The target is a MerR family transcriptional regulator from a Chloroflexota bacterium.

Target sequence: MAGGVGLAVKAVRAETRGDRATIRIGDLAKRTGLTVRTIRYYEELGLLESVKRLDGGVRVYTNDDMRRLRFIQRLKMLGLSLQEMLELEGLYRKERTNRAVLPKLIEMLDRHLAQIGDHLAELEGLRDQIKGERERIAVRLLQEGTATE

Starting binder: MSFDITVLEEYEEDGENYVIVRARYDGKTRYLEFELDSPEGFSFFELLEISIDGFDPDATEVEYEEEE

The two are predicted to dock like this:
């Protein structure tokens, strides 16, 4: 059994090292459109990496953190809750493959689509009700106008 | 089989953190190496991003021999 490196691993590393930008939390918030409080909350939940600090205790973040925040925002736009994201993390920890995670993600999205479908049906019903009442009132106004004049 | 993104190995070399990912896509198998800012830099988020958007341009294709 090989150690931590594959037997035939050969990498031509053109440009993958040393590009470690450090980003302060205020800049991270501005660039992502998130609040500082939200970013810290994601850290508390374990959705972001452990806090990194410079001398003097200033919180710093990396390009990896920014990419992850952007992806979290994408999942939220699709309707996933933070708790659902933690559930996906748990599946990943068990099997480390998209085959373990993607089916669950699809199930979550299907549930959200069903909920949206229910809300659309309710809104269509309300629209029909308003349209009907509006028409009844309009007809009555026309009839009163012609009958008195 | 035709679409499979799997983390095979995580390791540290010369103070840097790396992950090896097997990517099976469009009938081809490739091994990708990612340099991480920290040991925790690759999670289900990165796995899903690759799965949905395709290969990360920062990844390096490597040769890798899997054990049976």
């Amino acid at each position: 059994m090989a150690g931590g490196v594959g037997l035939a691993v050969k990498a031509v590393r053109a440009e993958t090292r040393g590009d470690r930008a450090t980003i302060r939390i205020g800049d991270l918030a501005k660039r992502t459109g998130l609040t500082v409080r939200t970013i810290r909350y994601y850290e508390e939940l374990g959705l972001l990496e452990s806090v990194k600090r410079l001398d003097g205790g200033v919180r710093v973040y990396t390009n990896d953190d920014m990419r992850r925040l952007r992806f979290i925002q994408r999942l939220k736009m699709l309707g996933l809750s933070l708790q659902e994201m933690l559930e996906l993390e748990g599946l990943y920890r068990k099997e480390r493959t998209n085959r373990a995670v993607l089916p669950k993600l699809i199930e979550m999205l299907d549930r959200h689509l069903a909920q949206i479908g229910d809300h659309l049906a309710e809104l269509e019903g309300l629209r029909d009700q308003i349209k009907g009442e509006r028409e009844r009132i309009a007809v009555r106004l026309l009839q009163e106008g012609t009958a008195t004049e | 089989m035709s679409f499979d993104i799997t983390v095979l190995e995580e390791y540290e070399e010369d103070g840097e953190n790396y992950v090896i990912v097997r990517a099976r896509y469009d009938g081809k198998t490739r091994y990708l190496e990612f340099e991480l800012d920290s040991p925790e830099g690759f999670s289900f988020f990165e796995l899903l991003e690759i799965s949905i958007d395709g290969f990360d341009p920062d990844a390096t294709e490597v040769e890798y021999e899997e054990e049976e």

All structures and binding outcomes here are computed predictions, not measurements.

E49V is predicted to bind far worse than the starting design, which remains the parent. Glu49, on the binder's helix, forms a salt bridge with target Arg67 and rests against Phe71. Valine cannot pair with arginine and is less suited to a helix, which may explain why the mutant has no reliable pose.

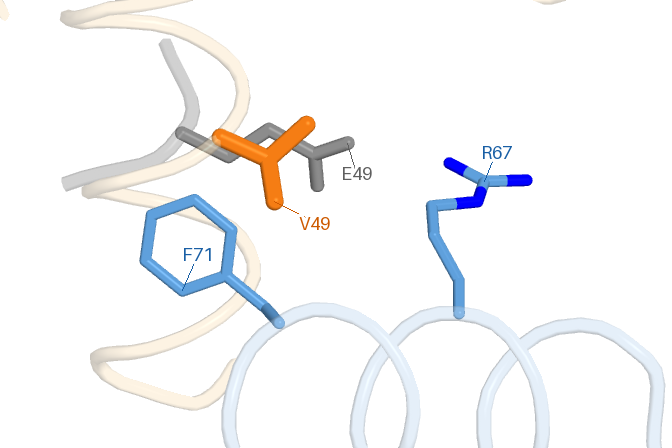
E49V with target Arg67 and Phe71; the old side chain is gray, the new one orange and the target residues blue. Here and below, any dashes link polar atoms that lie close in one sampled model; the text follows the consensus of the predictions, so the two can differ.

E9F+E40L+F45G also has much weaker predicted binding. Binder Phe45 reaches from the helix into target Leu47, Arg68, Phe71, Ile72, Leu75 and Met85, whereas strand residue Glu9 has no stable partner and loop residue Glu40 bonds to target Arg68 through its backbone. The mutant cannot be placed with confidence. Emptying the largely hydrophobic pocket is a plausible cause, though F45G is not tested alone.

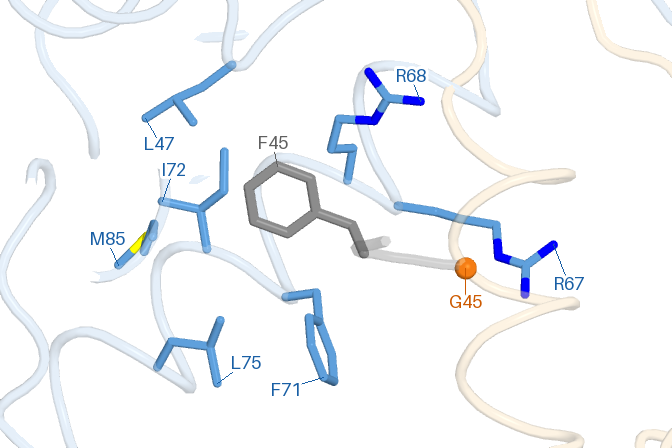
F45G overlaid on the parent's pose, among target Leu47, Phe71, Ile72, Leu75 and Met85.

I52V leaves predicted binding essentially unchanged. Binder Ile52, on the helix, only grazes target Phe71 and Arg74, and valine still brushes Arg74, so the missing carbon seems to matter little.

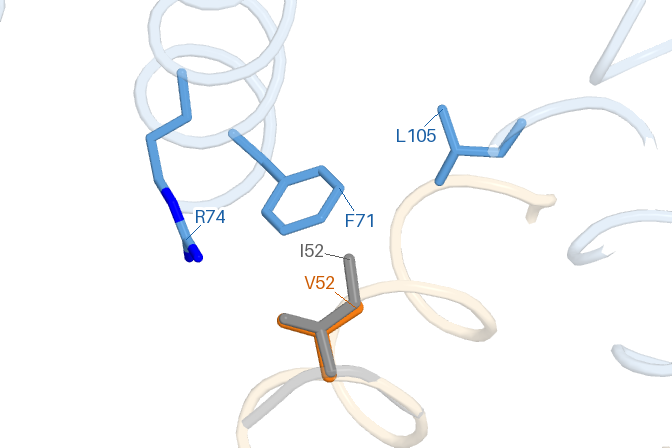
I52V beside target Phe71, Arg74 and Leu105.

F3L+E9M+E35Q is expected to be a weaker binder. Loop position 3 trades packing against target Leu102 for a backbone hydrogen bond to Asn98, strand position 35 moves from target Arg17 to Arg20, and binder Met9 finds no lasting partner. Despite some new contacts elsewhere, hydrogen bonds to target Thr97, Arg68 and Glu49 disappear, and binder Glu46 approaches the like-charged target Asp64. No single mutation can be blamed.

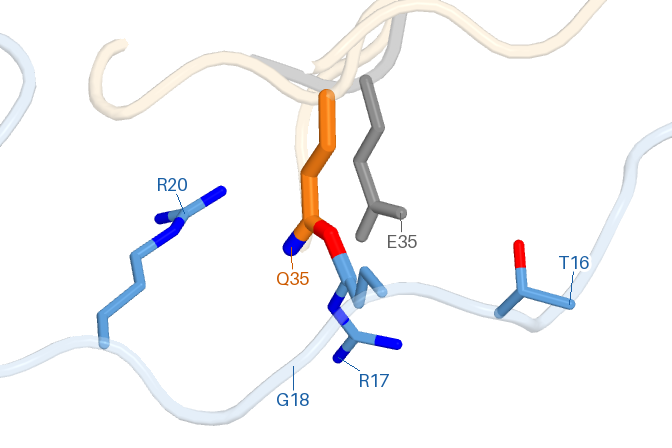
E35Q near target Thr16, Arg17 and Arg20.

With E16Q, predicted binding is about the same. Glu16, on the binder's second strand, forms a salt bridge with target Arg20, which neutral glutamine hardly reaches. That charge pair appears dispensable.

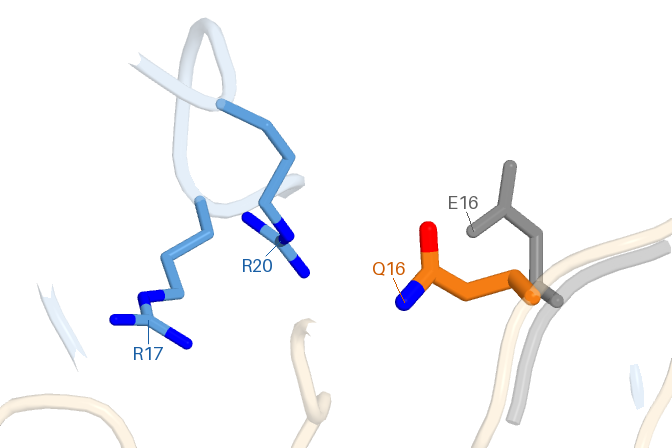
E16Q with target Arg17 and Arg20.

F3N is predicted to bind about as well as the parent. The binder's loop gives up its packing against target Leu102, and asparagine only skims target Asn98 and Arg99. Elsewhere, binder Asp58 gains a salt bridge to target Arg17 while a backbone bond to target Asp64 is lost. The ring does not seem essential.

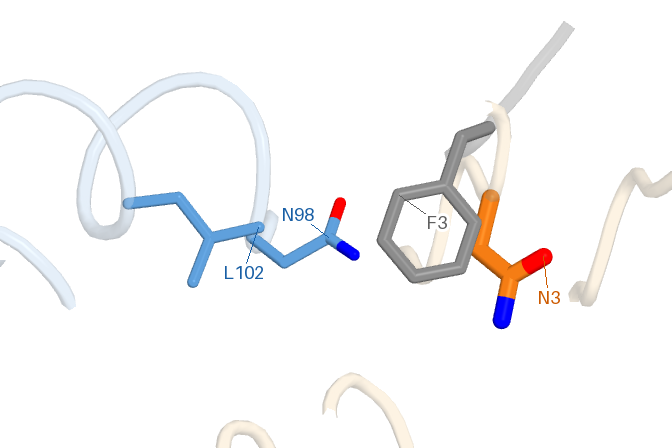
F3N near target Asn98 and Leu102.

E61D makes no appreciable difference to predicted binding. It shortens an acidic side chain in a binder loop, and neither version holds a contact with the target.

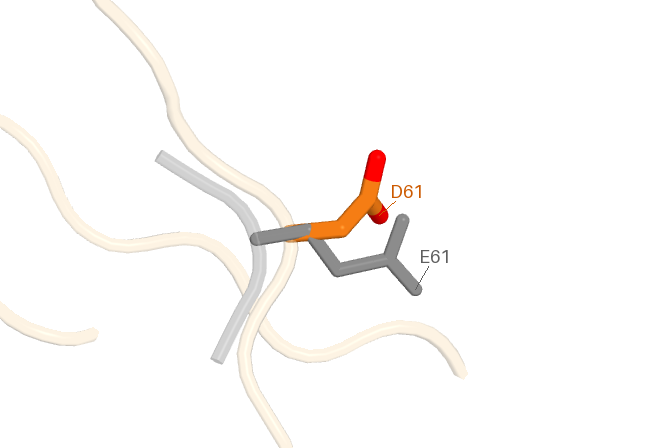
E61D, with no target residue close enough to draw.

F44Y is predicted to bind worse. Binder Phe44, on the helix, lies against target Met85, Leu88, Glu89 and Tyr92. Tyrosine keeps these neighbors and adds a hydrogen bond to the Met85 backbone, but the pose shifts: binder Phe45 leaves Met85, and binder Ser38 loses its bond to target Glu49. Making room for the hydroxyl may cost more than the new bond returns.

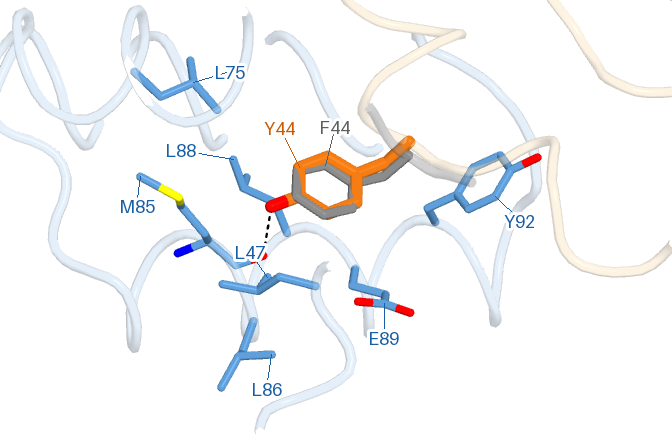
F44Y among target Met85, Leu88, Glu89 and Tyr92.

L48W sharply reduces predicted binding. Leu48, on the binder's helix, fits against the hydrophobic target residues Phe71, Val101 and Leu105. No dependable pose emerges with tryptophan, probably because its double ring is too bulky for the space.

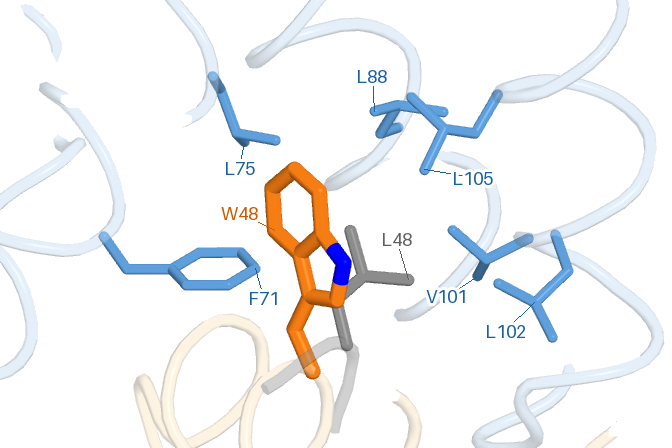
L48W overlaid on the parent's pose, with target Phe71, Val101 and Leu105.

D4N+T60I+E65V is expected to be a far weaker binder. Asp4, on the binder's first strand, hydrogen-bonds to target Thr97 and forms a salt bridge with Arg99. In the binder's tail, Thr60 has no regular partner and Glu65 only brushes target Leu7. The mutant's placement is uncertain; losing the Asp4 charge is a reasonable suspect, but the mutations are not separated.

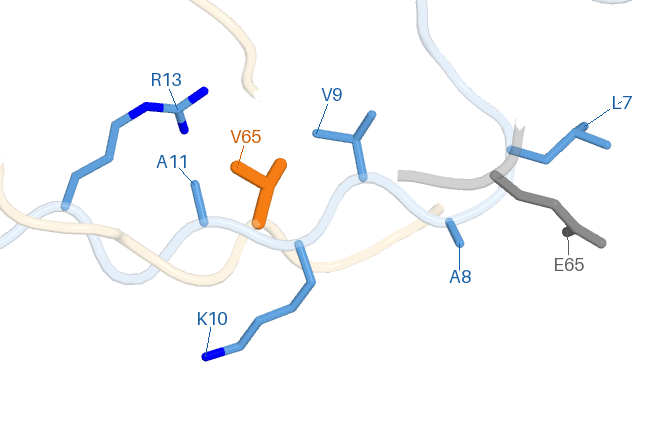
E65V overlaid on the parent's pose, near target Leu7, Ala8 and Val9.

F44L is predicted to bind better and becomes the parent. Leucine keeps the helix against target Leu88, Glu89 and Tyr92, and exchanges Met85 for Val101. The preceding binder loop changes partners too: Phe42 gains backbone hydrogen bonds to target Tyr92 and Arg96, while bonds from binder Ser38, Glu40 and Gly41 are lost. Given the tyrosine result, a smaller nonpolar side chain seems to fit this site more comfortably.

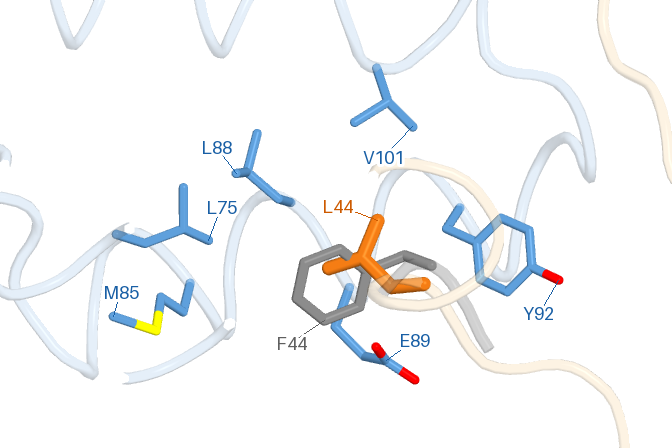
F44L among target Met85, Leu88, Glu89, Tyr92 and Val101.

Adding E46F improves predicted binding, and it is carried forward. Glu46, on the binder's helix, forms a salt bridge with target Arg68 but also sits near the negative Asp64. Phenylalanine instead lies against target Arg67, while binder Glu40 and Phe45 regain contact with target Arg68 and a few other contacts lapse. Relief of repulsion and packing of the ring along arginine may outweigh the lost bridge.

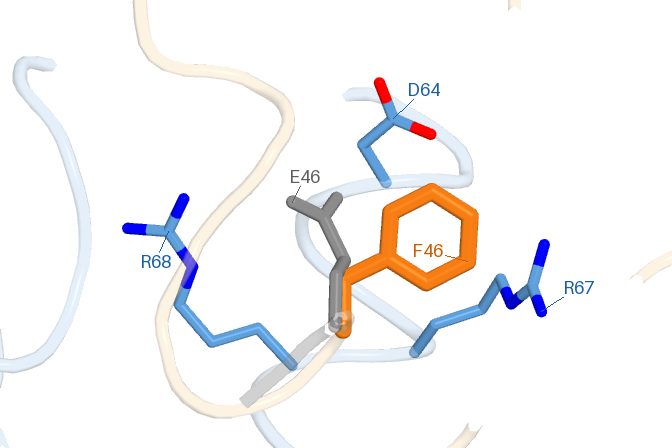
E46F with target Asp64, Arg67 and Arg68.

For Y25E+F34Y+E35K, predicted binding is roughly unchanged, so the parent stays. Binder strand positions 25 and 34 have no stable target contact before or after. Binder Glu35 packs against target Thr16 and pairs with Arg20, whereas lysine only skims target Thr16 and Arg17. Another salt bridge to Arg20 is thus lost without evident net cost.

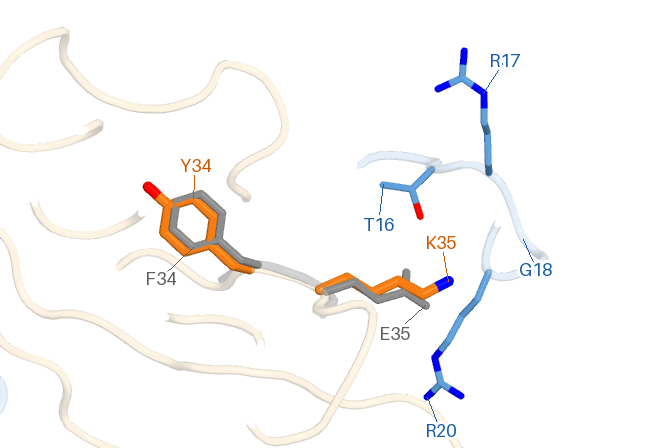
E35K and F34Y near target Thr16, Arg17 and Arg20.

D58N is expected to bind much like the parent. Binder loop residue Asp58 now only grazes target Arg17, and asparagine lightly touches Arg17 and Arg67, so there is apparently little to lose by removing the charge.

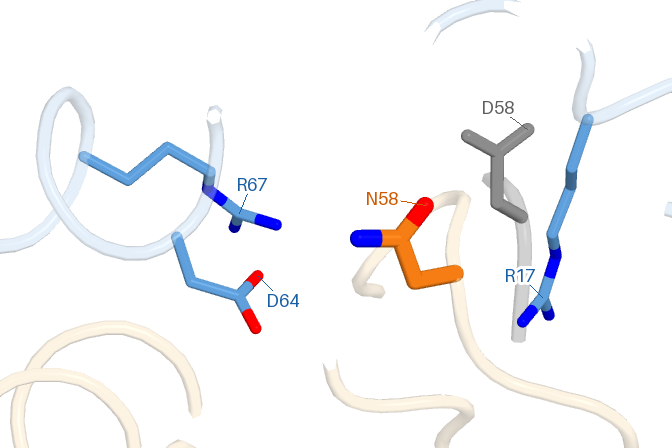
D58N with target Arg17, Asp64 and Arg67.

E40D has little effect on predicted binding. Either acid in this binder loop sits near the like-charged target Glu49 and hydrogen-bonds to target Arg68. That bond uses the binder's backbone, which may be why a shorter side chain is tolerated.

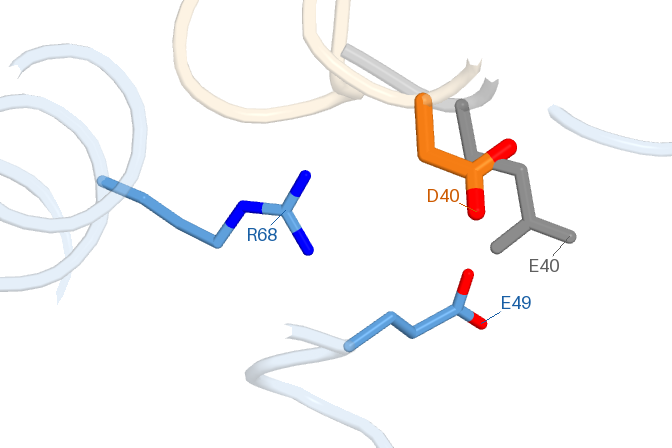
E40D beside target Glu49 and Arg68.

E35K+D58N+E67V is predicted to bind about equally well and is not kept. The binder's strand position 35 lets go of target Thr16 and Arg20, loop position 58 of Arg17, and tail position 67 of Val5. Meanwhile, binder Leu48 picks up target Leu105. The lost contacts seem either minor or offset.

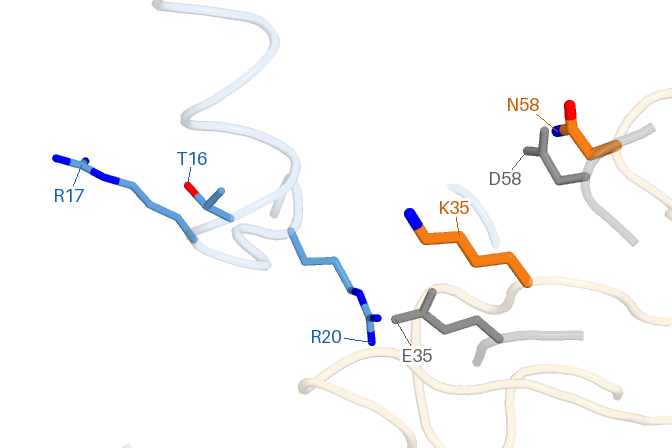
E35K and D58N near target Thr16, Arg17 and Arg20.

With F34Y+E35K+P57E, predicted binding is stronger, making this mutant the parent. None of the new residues, two on the binder's third strand and one in a loop, holds a target contact. The salt bridge to target Arg20 and a backbone bond to target Tyr92 go, as does the close approach of binder Glu40 to target Glu49. These contacts do not clearly explain the gain. P57E is the only new mutation, but the earlier mutant with the other two also carries Y25E, so its effect is not isolated.

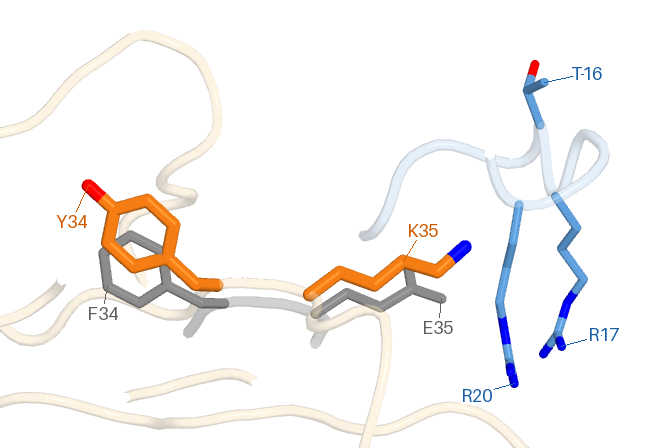
E35K and F34Y with target Thr16, Arg17 and Arg20.

E65A leaves predicted binding about where it is and is not adopted. Glu65, in the binder's tail, makes only glancing contact with target Gly6 and Leu7; alanine does the same and also grazes Ala8.

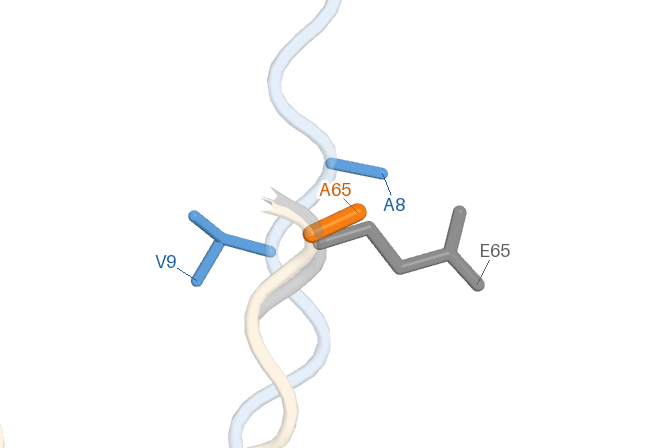
E65A beside target Ala8 and Val9.

The best design overall carries F34Y+E35K+F44L+E46F+P57E. It is predicted to bind far better than the starting design, with a confidently modeled interface.

Final binder: MSFDITVLEEYEEDGENYVIVRARYDGKTRYLEYKLDSPEGFSLFFLLEISIDGFDEDATEVEYEEEE

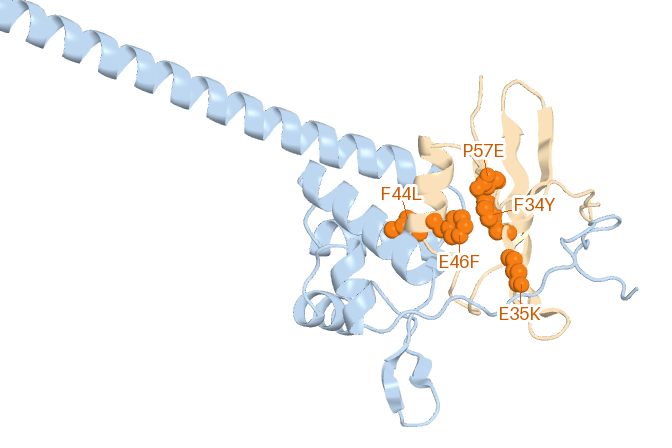
The final complex, with the target pale blue, the binder pale orange and side chains that differ from the start as orange spheres.

The predictions favor a binder helix with well-sized hydrophobic side chains: Leu44 against target Leu88, Tyr92 and Val101, Phe45 in the pocket around target Phe71, Ile72 and Leu75, and Leu48 beside target Phe71. Next to this core, they favor phenylalanine over glutamate at binder position 46, near target Asp64, and glutamate at binder position 49 to pair with target Arg67. The binder's first strand adds backbone bonds to target Arg96 and Asn98, and its Asp4, paired with target Arg99, is probably worth keeping.

The predictions argue against tyrosine at binder position 44, tryptophan at 48 and valine at 49, and probably against removing the ring at 45. Binder positions 3, 16, 40, 52, 58, 61 and 65 each tolerate a substitution, and salt bridges to target Arg20 appear optional.